# A nanobody against a TfoX N-terminal domain

The target was a TfoX N-terminal domain-containing protein from Ktedonobacterales.

Target sequence: MALTEKQQQILIQVEQAAQFYPHLEITFRKMFGGGMIYNAGRPIGSLTKQGLSLKLNADDRDLLLQEPGAEPLQHDGEAPSKQYVIVPEQISAEPEQLGPWLERSVSYVLTIPVKPRKKR

Starting nanobody, numbered sequentially rather than by an antibody scheme: QVQLVESGGGLVQAGGSLRLSCAASGSTFSTLSFGWYRQAPGKERELVAAIWVEPGYKYYADSVKGRFTISRDNAKNTVYLQMNSLKPEDTAVYYCAAHDPALNTFYWGQGTQVTVSS

Backbone model:
């Protein structure tokens, strides 16, 4: 299924925000009903029906949650995500506002141990 | 190579329930994300529900929200679609699909018919 027009617009903002940080290697992979955002092959965010979310450490998660409209990623009947936070529109619509949050997400993900892939 | 086999379709009266199953084989089940699609005669295939391996996200189409529930059982390598309060407009062939994010590869089942009579 193709991305909605709104999801495509959000992805454009992510790509523009990433231009301010040349060390980032942002890619997007389509998923059922949206997609995942990666840096150097590691997941840093999601683009869902709820919009853009970013994987953040506890301190940055708490900081972002102070913004109006920020919420943990959650769907009905499930516990809220401990790491993924929905980025509110006043941030996701502005590449200069979004960029520092992409950087924080990438920095967090770099601290997570990489699980070895199964060998053939 | 992931192989998907749907089952659980059939004929049911409006207001009834069915549970579809999607048995997966040929790869590591726990690393796959899954979607259920449906296609009614003369219509395009539409995504009905999905469950992602990360961030653990579930998606439902507006037309089924509150009535359908997607779930997975890693021990049985099976994904389910519980369909409650079925309506005649839910009549379609239902397809299971899987996505391996590491390989960025999609796999499709053969489909199972669901028919809801008034």
């Amino acid at each position: 299924m193709a991305l909605t027009e709104k999801q495509q617009q959000i992805l454009i903002q992510v790509e523009q925000a990433a231009q301010f940080y040349p060390h980032l290697e942002i890619t997007f992979r389509k998923m059922f009903g949206g997609g995942m955002i990666y840096n150097a092959g590691r997941p840093i965010g999601s683009l869902t029906k709820q919009g853009l979310s970013l994987k953040l450490n506890a301190d940055d998660r708490d900081l972002l949650l102070q913004e109006p409209g920020a919420e943990p990623l959650q769907h009905d009947g499930e516990a809220p995500s401990k790491q993924y936070v929905i980025v509110p529109e006043q941030i996701s619509a502005e590449p200069e506002q979004l960029g520092p949050w992409l950087e924080r997400s990438v920095s967090y993900v770099l601290t997570i141990p990489v699980k070895p892939r199964k060998k053939r | 190579q992931v192989q998907l086999v749907e089952s659980g379709g059939g004929l049911v009266q409006a207001g009834g329930s069915l549970r579809l199953s999607c048995a997966a084989s040929g790869s590591t089940f726990s690393t796959l994300s899954f979607g259920w699609y449906r296609q009614a005669p003369g219509k395009e295939r539409e995504l009905v529900a999905a469950i992602w391996v990360e961030p653990g996200y579930k998606y439902y189409a507006d037309s089924v929200k509150g009535r359908f529930t997607i779930s997975r059982d890693n021990a049985k390598n099976t994904v389910y679609l519980q369909m409650n309060s079925l309506k005649p407009e839910d009549t379609a062939v239902y397809y299971c699909a899987a996505h391996d994010p590491a390989l960025n590869t999609f796999y499709w089942g053969q489909g199972t018919q669901v028919t809801v009579s008034s």

All structures and outcomes here are computed predictions, plausible but untested by experiment.

## CDR2 and its neighbours

Round 1 combined W52L and K58L. The binder's Trp52 had lain against target Met31, Phe32, Gly34, Gly35, Met36 and Thr48, while its Lys58 touched target His75 and formed a salt bridge with Glu78. Under these mutations, predicted affinity fell sharply, and the starting design remained the running best. Leu52 reached only target Phe32, and Leu58 could not pair with the carboxylate. Either loss could have mattered.

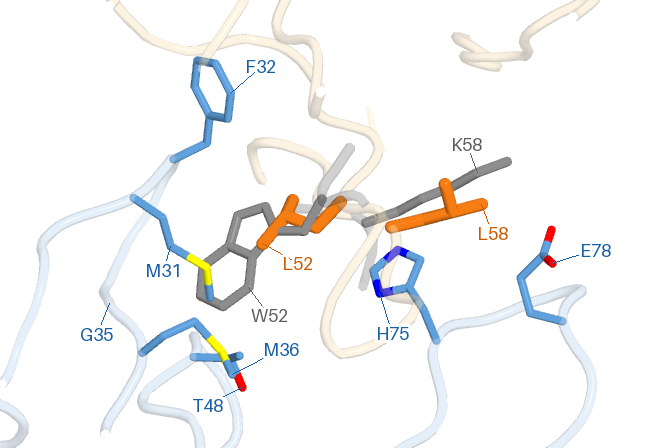
W52L and K58L near target Met31, Phe32, Met36, His75 and Glu78, with old side chains gray, new ones orange and target residues blue. These views use one predicted model apiece and draw its polar contacts as dashes; a bond that most other predictions lack is treated as absent in the text.

Round 2 paired Y57D with A98G. Tyr57 had rested on target Thr48 and hydrogen-bonded to the backbone of Lys49; Ala98 only grazed target Phe32. The pair probably left the binder holding far less tightly. No reliable pose emerged, so neither mutation could be singled out.

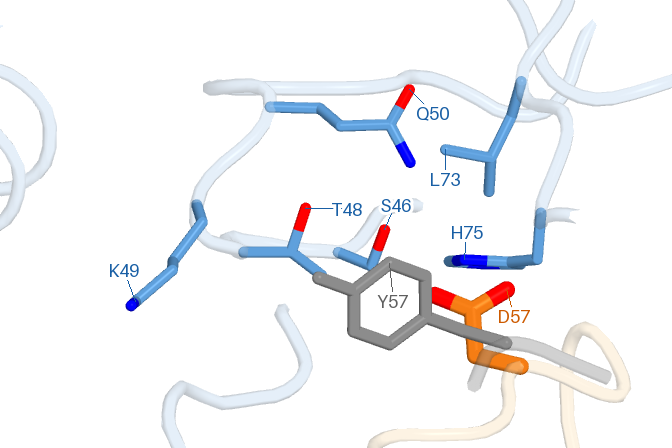
Y57D near target Thr48, Lys49, Gln50 and Leu73.

Round 3 introduced T28V and Y59L. Thr28 had brushed target Lys118, and Tyr59 leaned on target Lys49. The change seemed to hurt modelled binding. Val28 remained peripheral, while Leu59 touched target Gly33 instead of Lys49, and the binder's Gly56 lost a backbone hydrogen bond to target His75. A slightly displaced CDR2 may have been responsible.

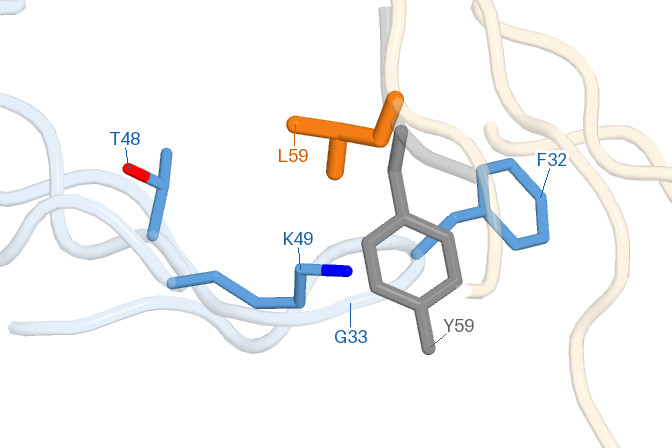
Y59L near target Phe32, Gly33 and Lys49.

Round 4 tested S33F and Y59F, where Ser33 had touched target Phe32 and Tyr59 target Lys49. This variant underperformed the running best in the prediction. The binder's Phe33 reached target Met31, Phe32 and Met36, and Phe59 met Gly33 and Lys49. However, the binder's Pro55 lost target Met36 and its Lys58 lost a backbone hydrogen bond to His75, suggesting that added bulk disturbed the neighbours.

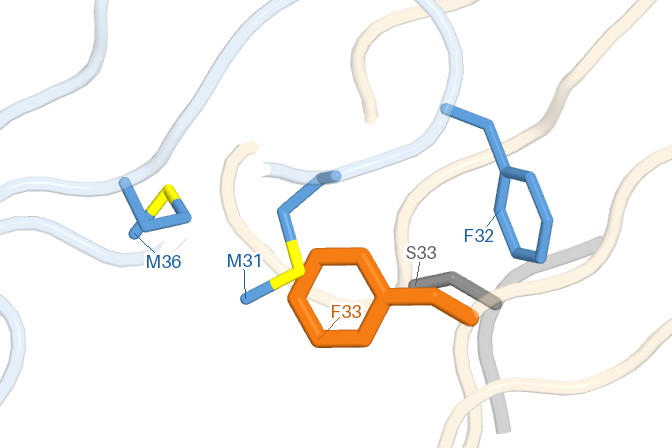
S33F near target Met31, Phe32 and Met36.

Round 5 made W52I and P55I, replacing the broadly engaged Trp52 and a proline nestled among target Met36, Ser46, Leu73 and Tyr84. Computed affinity hardly moved, and the pair was not kept. The pose shifted: Ile52 held target Met31 and Met36, Ile55 added His75, and the binder's Tyr57 reached target Phe32 as Ser33 and Tyr37 let go of it. The rearrangement apparently compensated for the missing indole.

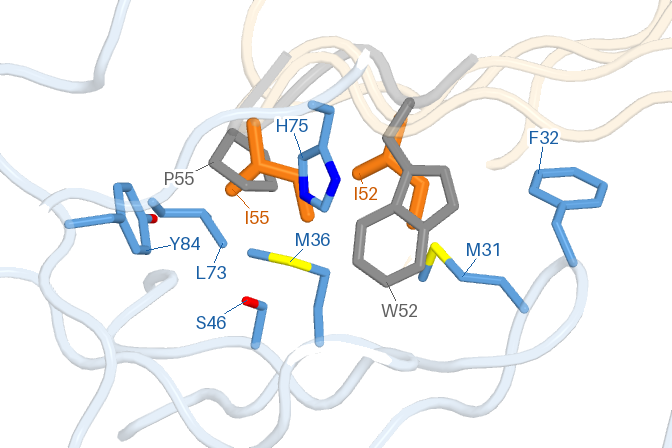
W52I and P55I near target Met31, Phe32, Met36, Leu73 and Tyr84.

## The target's Met31 and Phe32

Round 6 brought F34M and P101Q. The binder's Phe34 had scarcely met target Phe32, and the backbone of Pro101 hydrogen-bonded to target Arg29. These mutations probably left the binder gripping more tightly, and both entered the running best. Met34 stayed marginal, while Gln101 kept the hydrogen bond and added contact with target Met31. The binder's Tyr59 also reached target Gly33. Glutamine's longer reach was a plausible cause, though neither mutation was tested alone.

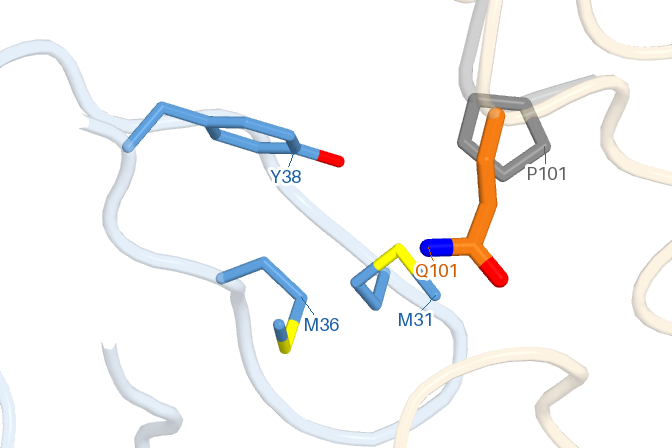
P101Q near target Met31, Met36 and Tyr38.

Round 7 combined W52R with Q101P, altering the tryptophan spread over target Met31 and Phe32 and the glutamine touching Met31 and Arg29. The change seemed to hurt predicted binding badly, and no dependable pose was found. Because proline had been tolerated at 101, suspicion fell mainly on placing arginine's charge against a largely nonpolar patch.

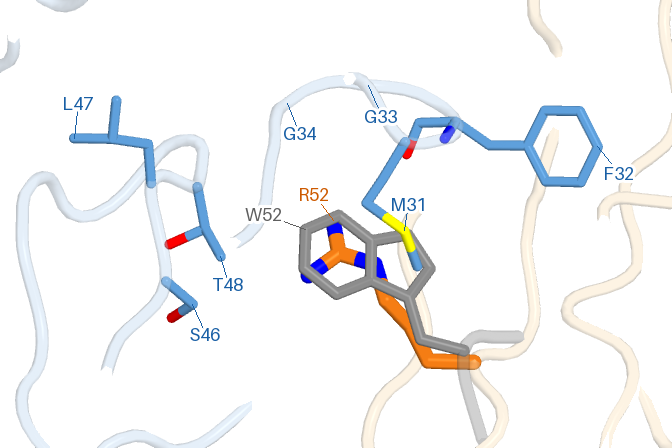
W52R, laid onto the earlier design's pose, near target Met31, Phe32, Gly34 and Thr48.

Round 8 joined W52A to H99R; both original residues had contacted target Met31 and Phe32. The variant fell far short of the running best in the model and had no trustworthy pose. Alanine presumably left this patch uncovered, and arginine may have suited it poorly, but their effects were inseparable.

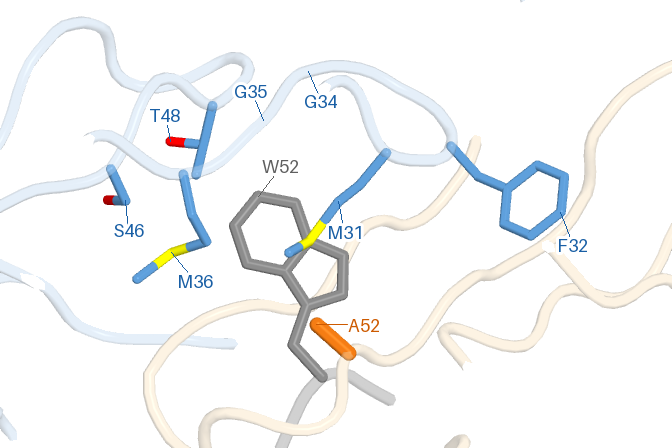
W52A near target Met31, Phe32, Gly35 and Met36.

## Around the target's Thr48 and His75

Round 9 made Y57Q alone, removing a ring that rested on target Thr48. Predicted affinity moved downward. Gln57 turned toward target Leu73, Gln74, His75 and Glu78, hydrogen-bonding to the backbones of His75 and Ala79. The binder's Lys65 also approached the like-charged target Lys49. The new polar bonds apparently could not replace the ring's packing.

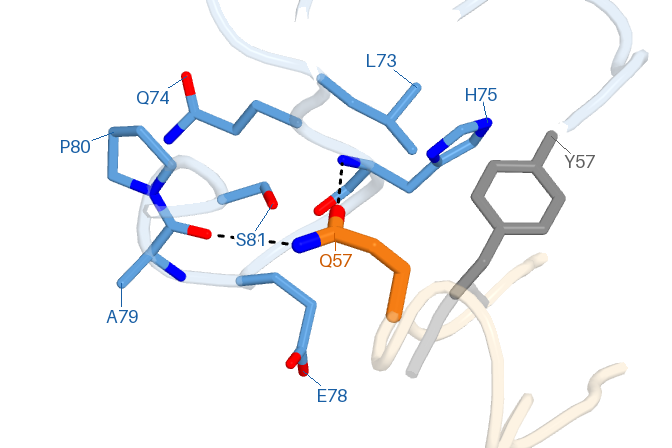
Y57Q near target Leu73, Gln74, His75, Glu78 and Ala79.

Round 10 paired G56D with A97L. Gly56 had skimmed target His75, and Ala97 touched target Phe32. The binder probably held about as tightly as before, and neither mutation was retained. Asp56 sat near the like-charged target Glu78, while Leu97 kept contact with Phe32 and the binder's Ser33 lost it. The effects may have been small or may have cancelled.

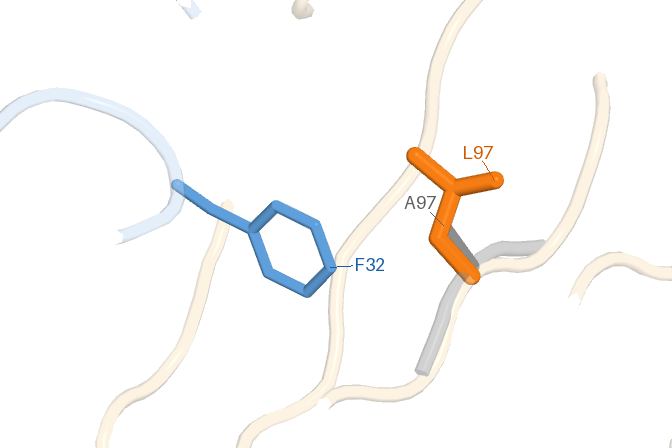
A97L beside target Phe32.

Round 11 tried Y57I, again replacing the ring on target Thr48. The change seemed to weaken computed binding. Ile57 touched target Leu73 instead, suggesting that hydrophobicity alone was no substitute for tyrosine's flat shape and reach.

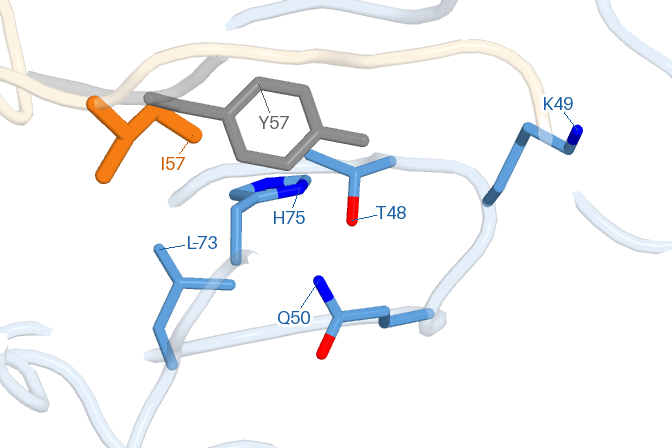
Y57I near target Thr48, Leu73 and His75.

Round 12 combined G35S and K58I. The binder's Gly35 had only glanced off target Phe32, while Lys58 engaged target His75 and Glu78. The pair ranked far below the running best in the prediction, without a credible pose. As in round 1, a steep decline accompanied loss of the positive charge at 58, though serine might also have crowded the space at 35.

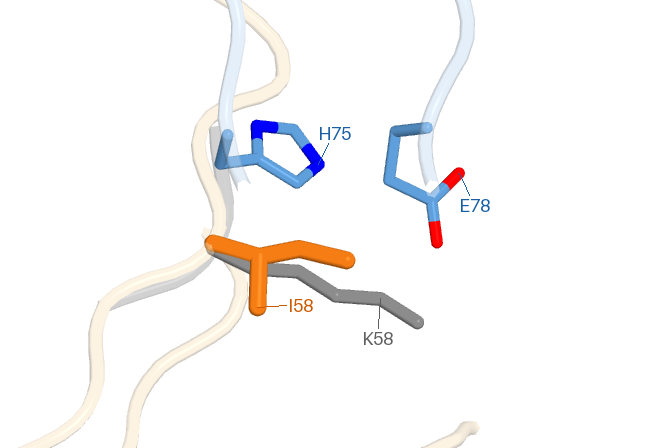
K58I, laid onto the earlier design's pose, near target His75 and Glu78.

Round 13 applied Y57D by itself to the tyrosine lying on target Thr48. Modelled affinity declined, though less steeply than in round 2. Asp57 hydrogen-bonded to target Thr48 and Gln50 and touched Leu73, while the binder's Trp52 lost target Met36. Amide, aliphatic and acidic replacements had all fallen short, pointing to a preference for the aromatic ring.

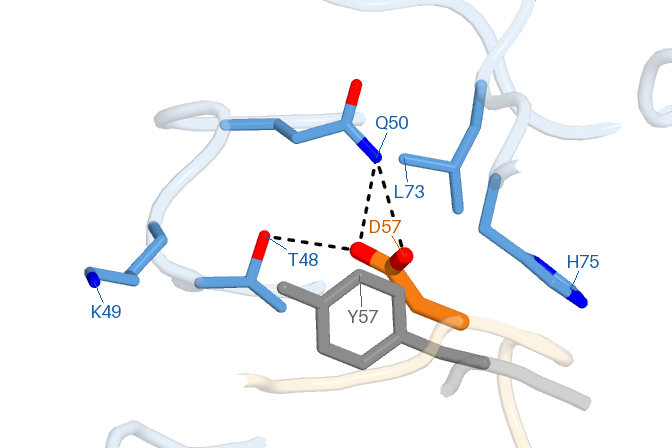
Y57D near target Thr48, Gln50 and Leu73.

Round 14 tested K58R at the lysine touching target His75 and paired with Glu78. Binding was probably about as tight as before, so lysine stayed. Arg58 preserved the salt bridge but gave up the His75 contacts, suggesting that charge mattered more than exact shape.

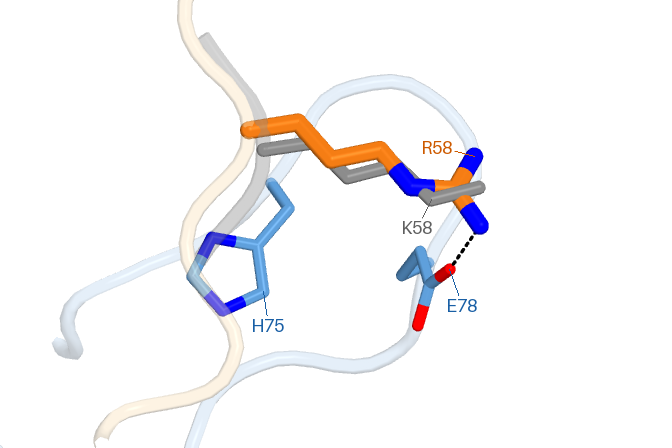
K58R near target His75 and Glu78.

## The target's Phe32, Met36 and Lys49

Round 15 introduced A50V and F106L, both at binder residues bordering target Phe32. The change seemed very damaging to predicted binding, and the model found no convincing pose. Valine may have narrowed the space for that ring, or leucine may have removed a useful aromatic wall.

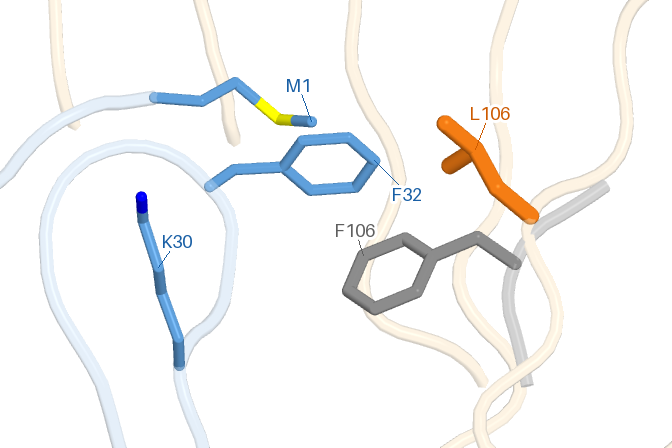
F106L near target Met1, Lys30 and Phe32.

Round 16 made Y59D, where tyrosine had touched target Gly33 and Lys49. The variant outperformed the running best in the prediction and took its place. Asp59 stayed against target Lys49 and formed a salt bridge with it, which the leucine and phenylalanine tried earlier could not offer. This apparently outweighed losses at target Phe32, where the binder's Ala97 and Phe106 lost contact and Trp52 lost its hydrogen bond.

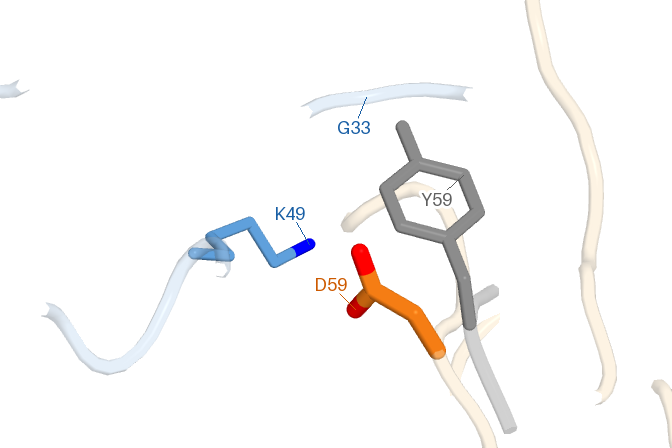
Y59D near target Gly33 and Lys49.

Round 17 tested P55F in the hollow formed by target Met36, Ser46, Leu73 and Tyr84. Computed affinity dropped steeply, and no reliable pose remained. Since isoleucine had fitted there in round 5, the phenyl ring was probably too large.

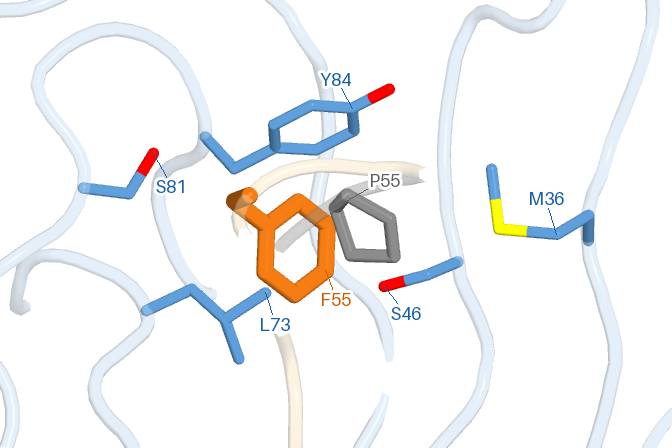
P55F near target Met36, Ser46, Leu73 and Tyr84.

Round 18 paired W52Y with P55I, changing the residue spanning target Met31 to Thr48 and the one seated in that hollow. The binder was probably left holding less tightly. Ile55 kept proline's contacts, and Tyr52 hydrogen-bonded to the backbones of target Met31 and Gly34 but no longer reached Thr48. The binder's Gln101 also lost target Met31. Reduced packing may have outweighed the new bonds, though neither mutation was isolated.

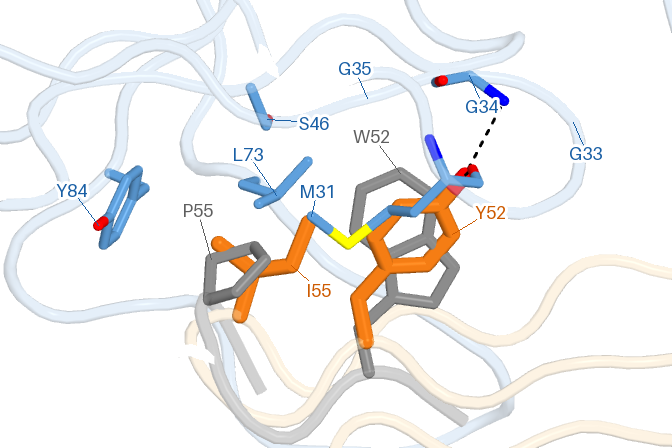
W52Y and P55I near target Met31, Gly34, Ser46, Leu73 and Tyr84.

Round 19 made S33D at a serine touching target Met31 and Phe32. The change seemed to hurt greatly in the model. Asp33 kept both contacts, and the binder even gained others, including a hydrogen bond from Gln101 to target Tyr38. Contacts alone did not explain the decline; a likely cause was the cost of stripping water from a carboxylate between nonpolar side chains.

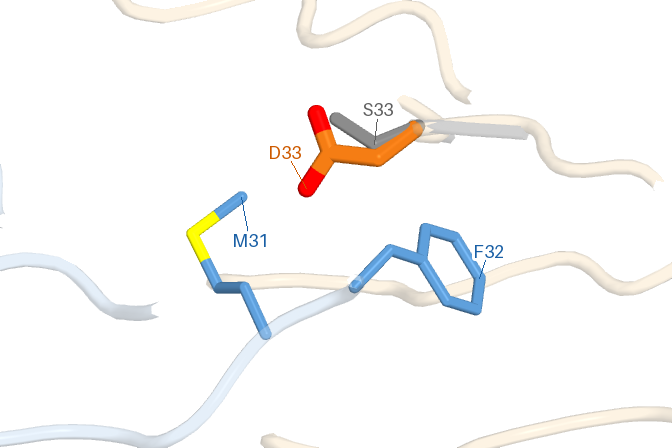
S33D near target Met31 and Phe32.

## What the target wants from a binder

The best design overall came from round 16 and carried F34M, Y59D and P101Q. It was predicted to bind far better than the starting nanobody, with a confidently modelled interface.

Final sequence: QVQLVESGGGLVQAGGSLRLSCAASGSTFSTLSMGWYRQAPGKERELVAAIWVEPGYKDYADSVKGRFTISRDNAKNTVYLQMNSLKPEDTAVYYCAAHDQALNTFYWGQGTQVTVSS

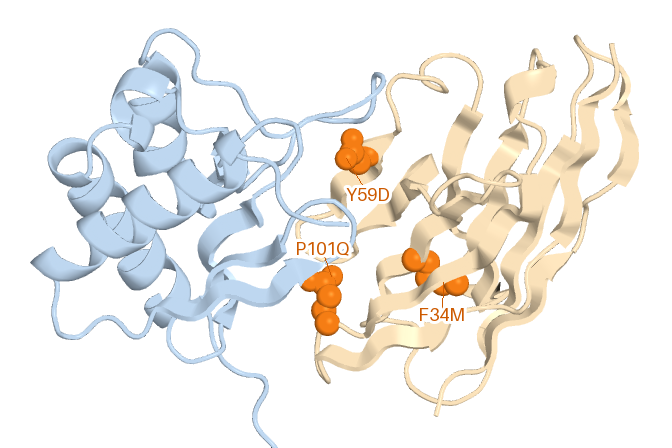
The whole final complex, with the target pale blue, the binder pale orange and side chains that differ from the start as orange spheres.

The predictions favored a snug, uncharged enclosure for target Met31 and Phe32, built from the binder's Ser33, Tyr37, Leu47, Ala50, Trp52 and His99, with Gln101 reaching Met31. Tryptophan covered the patch most broadly at 52, and isoleucine matched it only alongside P55I in a shifted pose. Position 55 suited a compact nonpolar residue, and position 57 suited tyrosine.

Around this core, the predictions favored complementary charges: the binder's Glu54 against target Lys55, its Asp59 and Asp62 against target Lys49, and lysine or arginine at 58 against target Glu78. They argued against an acid at 33, a bulky ring at 55 and replacing the ring at 57. Less certainly, because the mutations came in pairs, they also disfavored arginine or alanine at 52, losing the charge at 58 and reshaping the walls around target Phe32 at 50 and 106.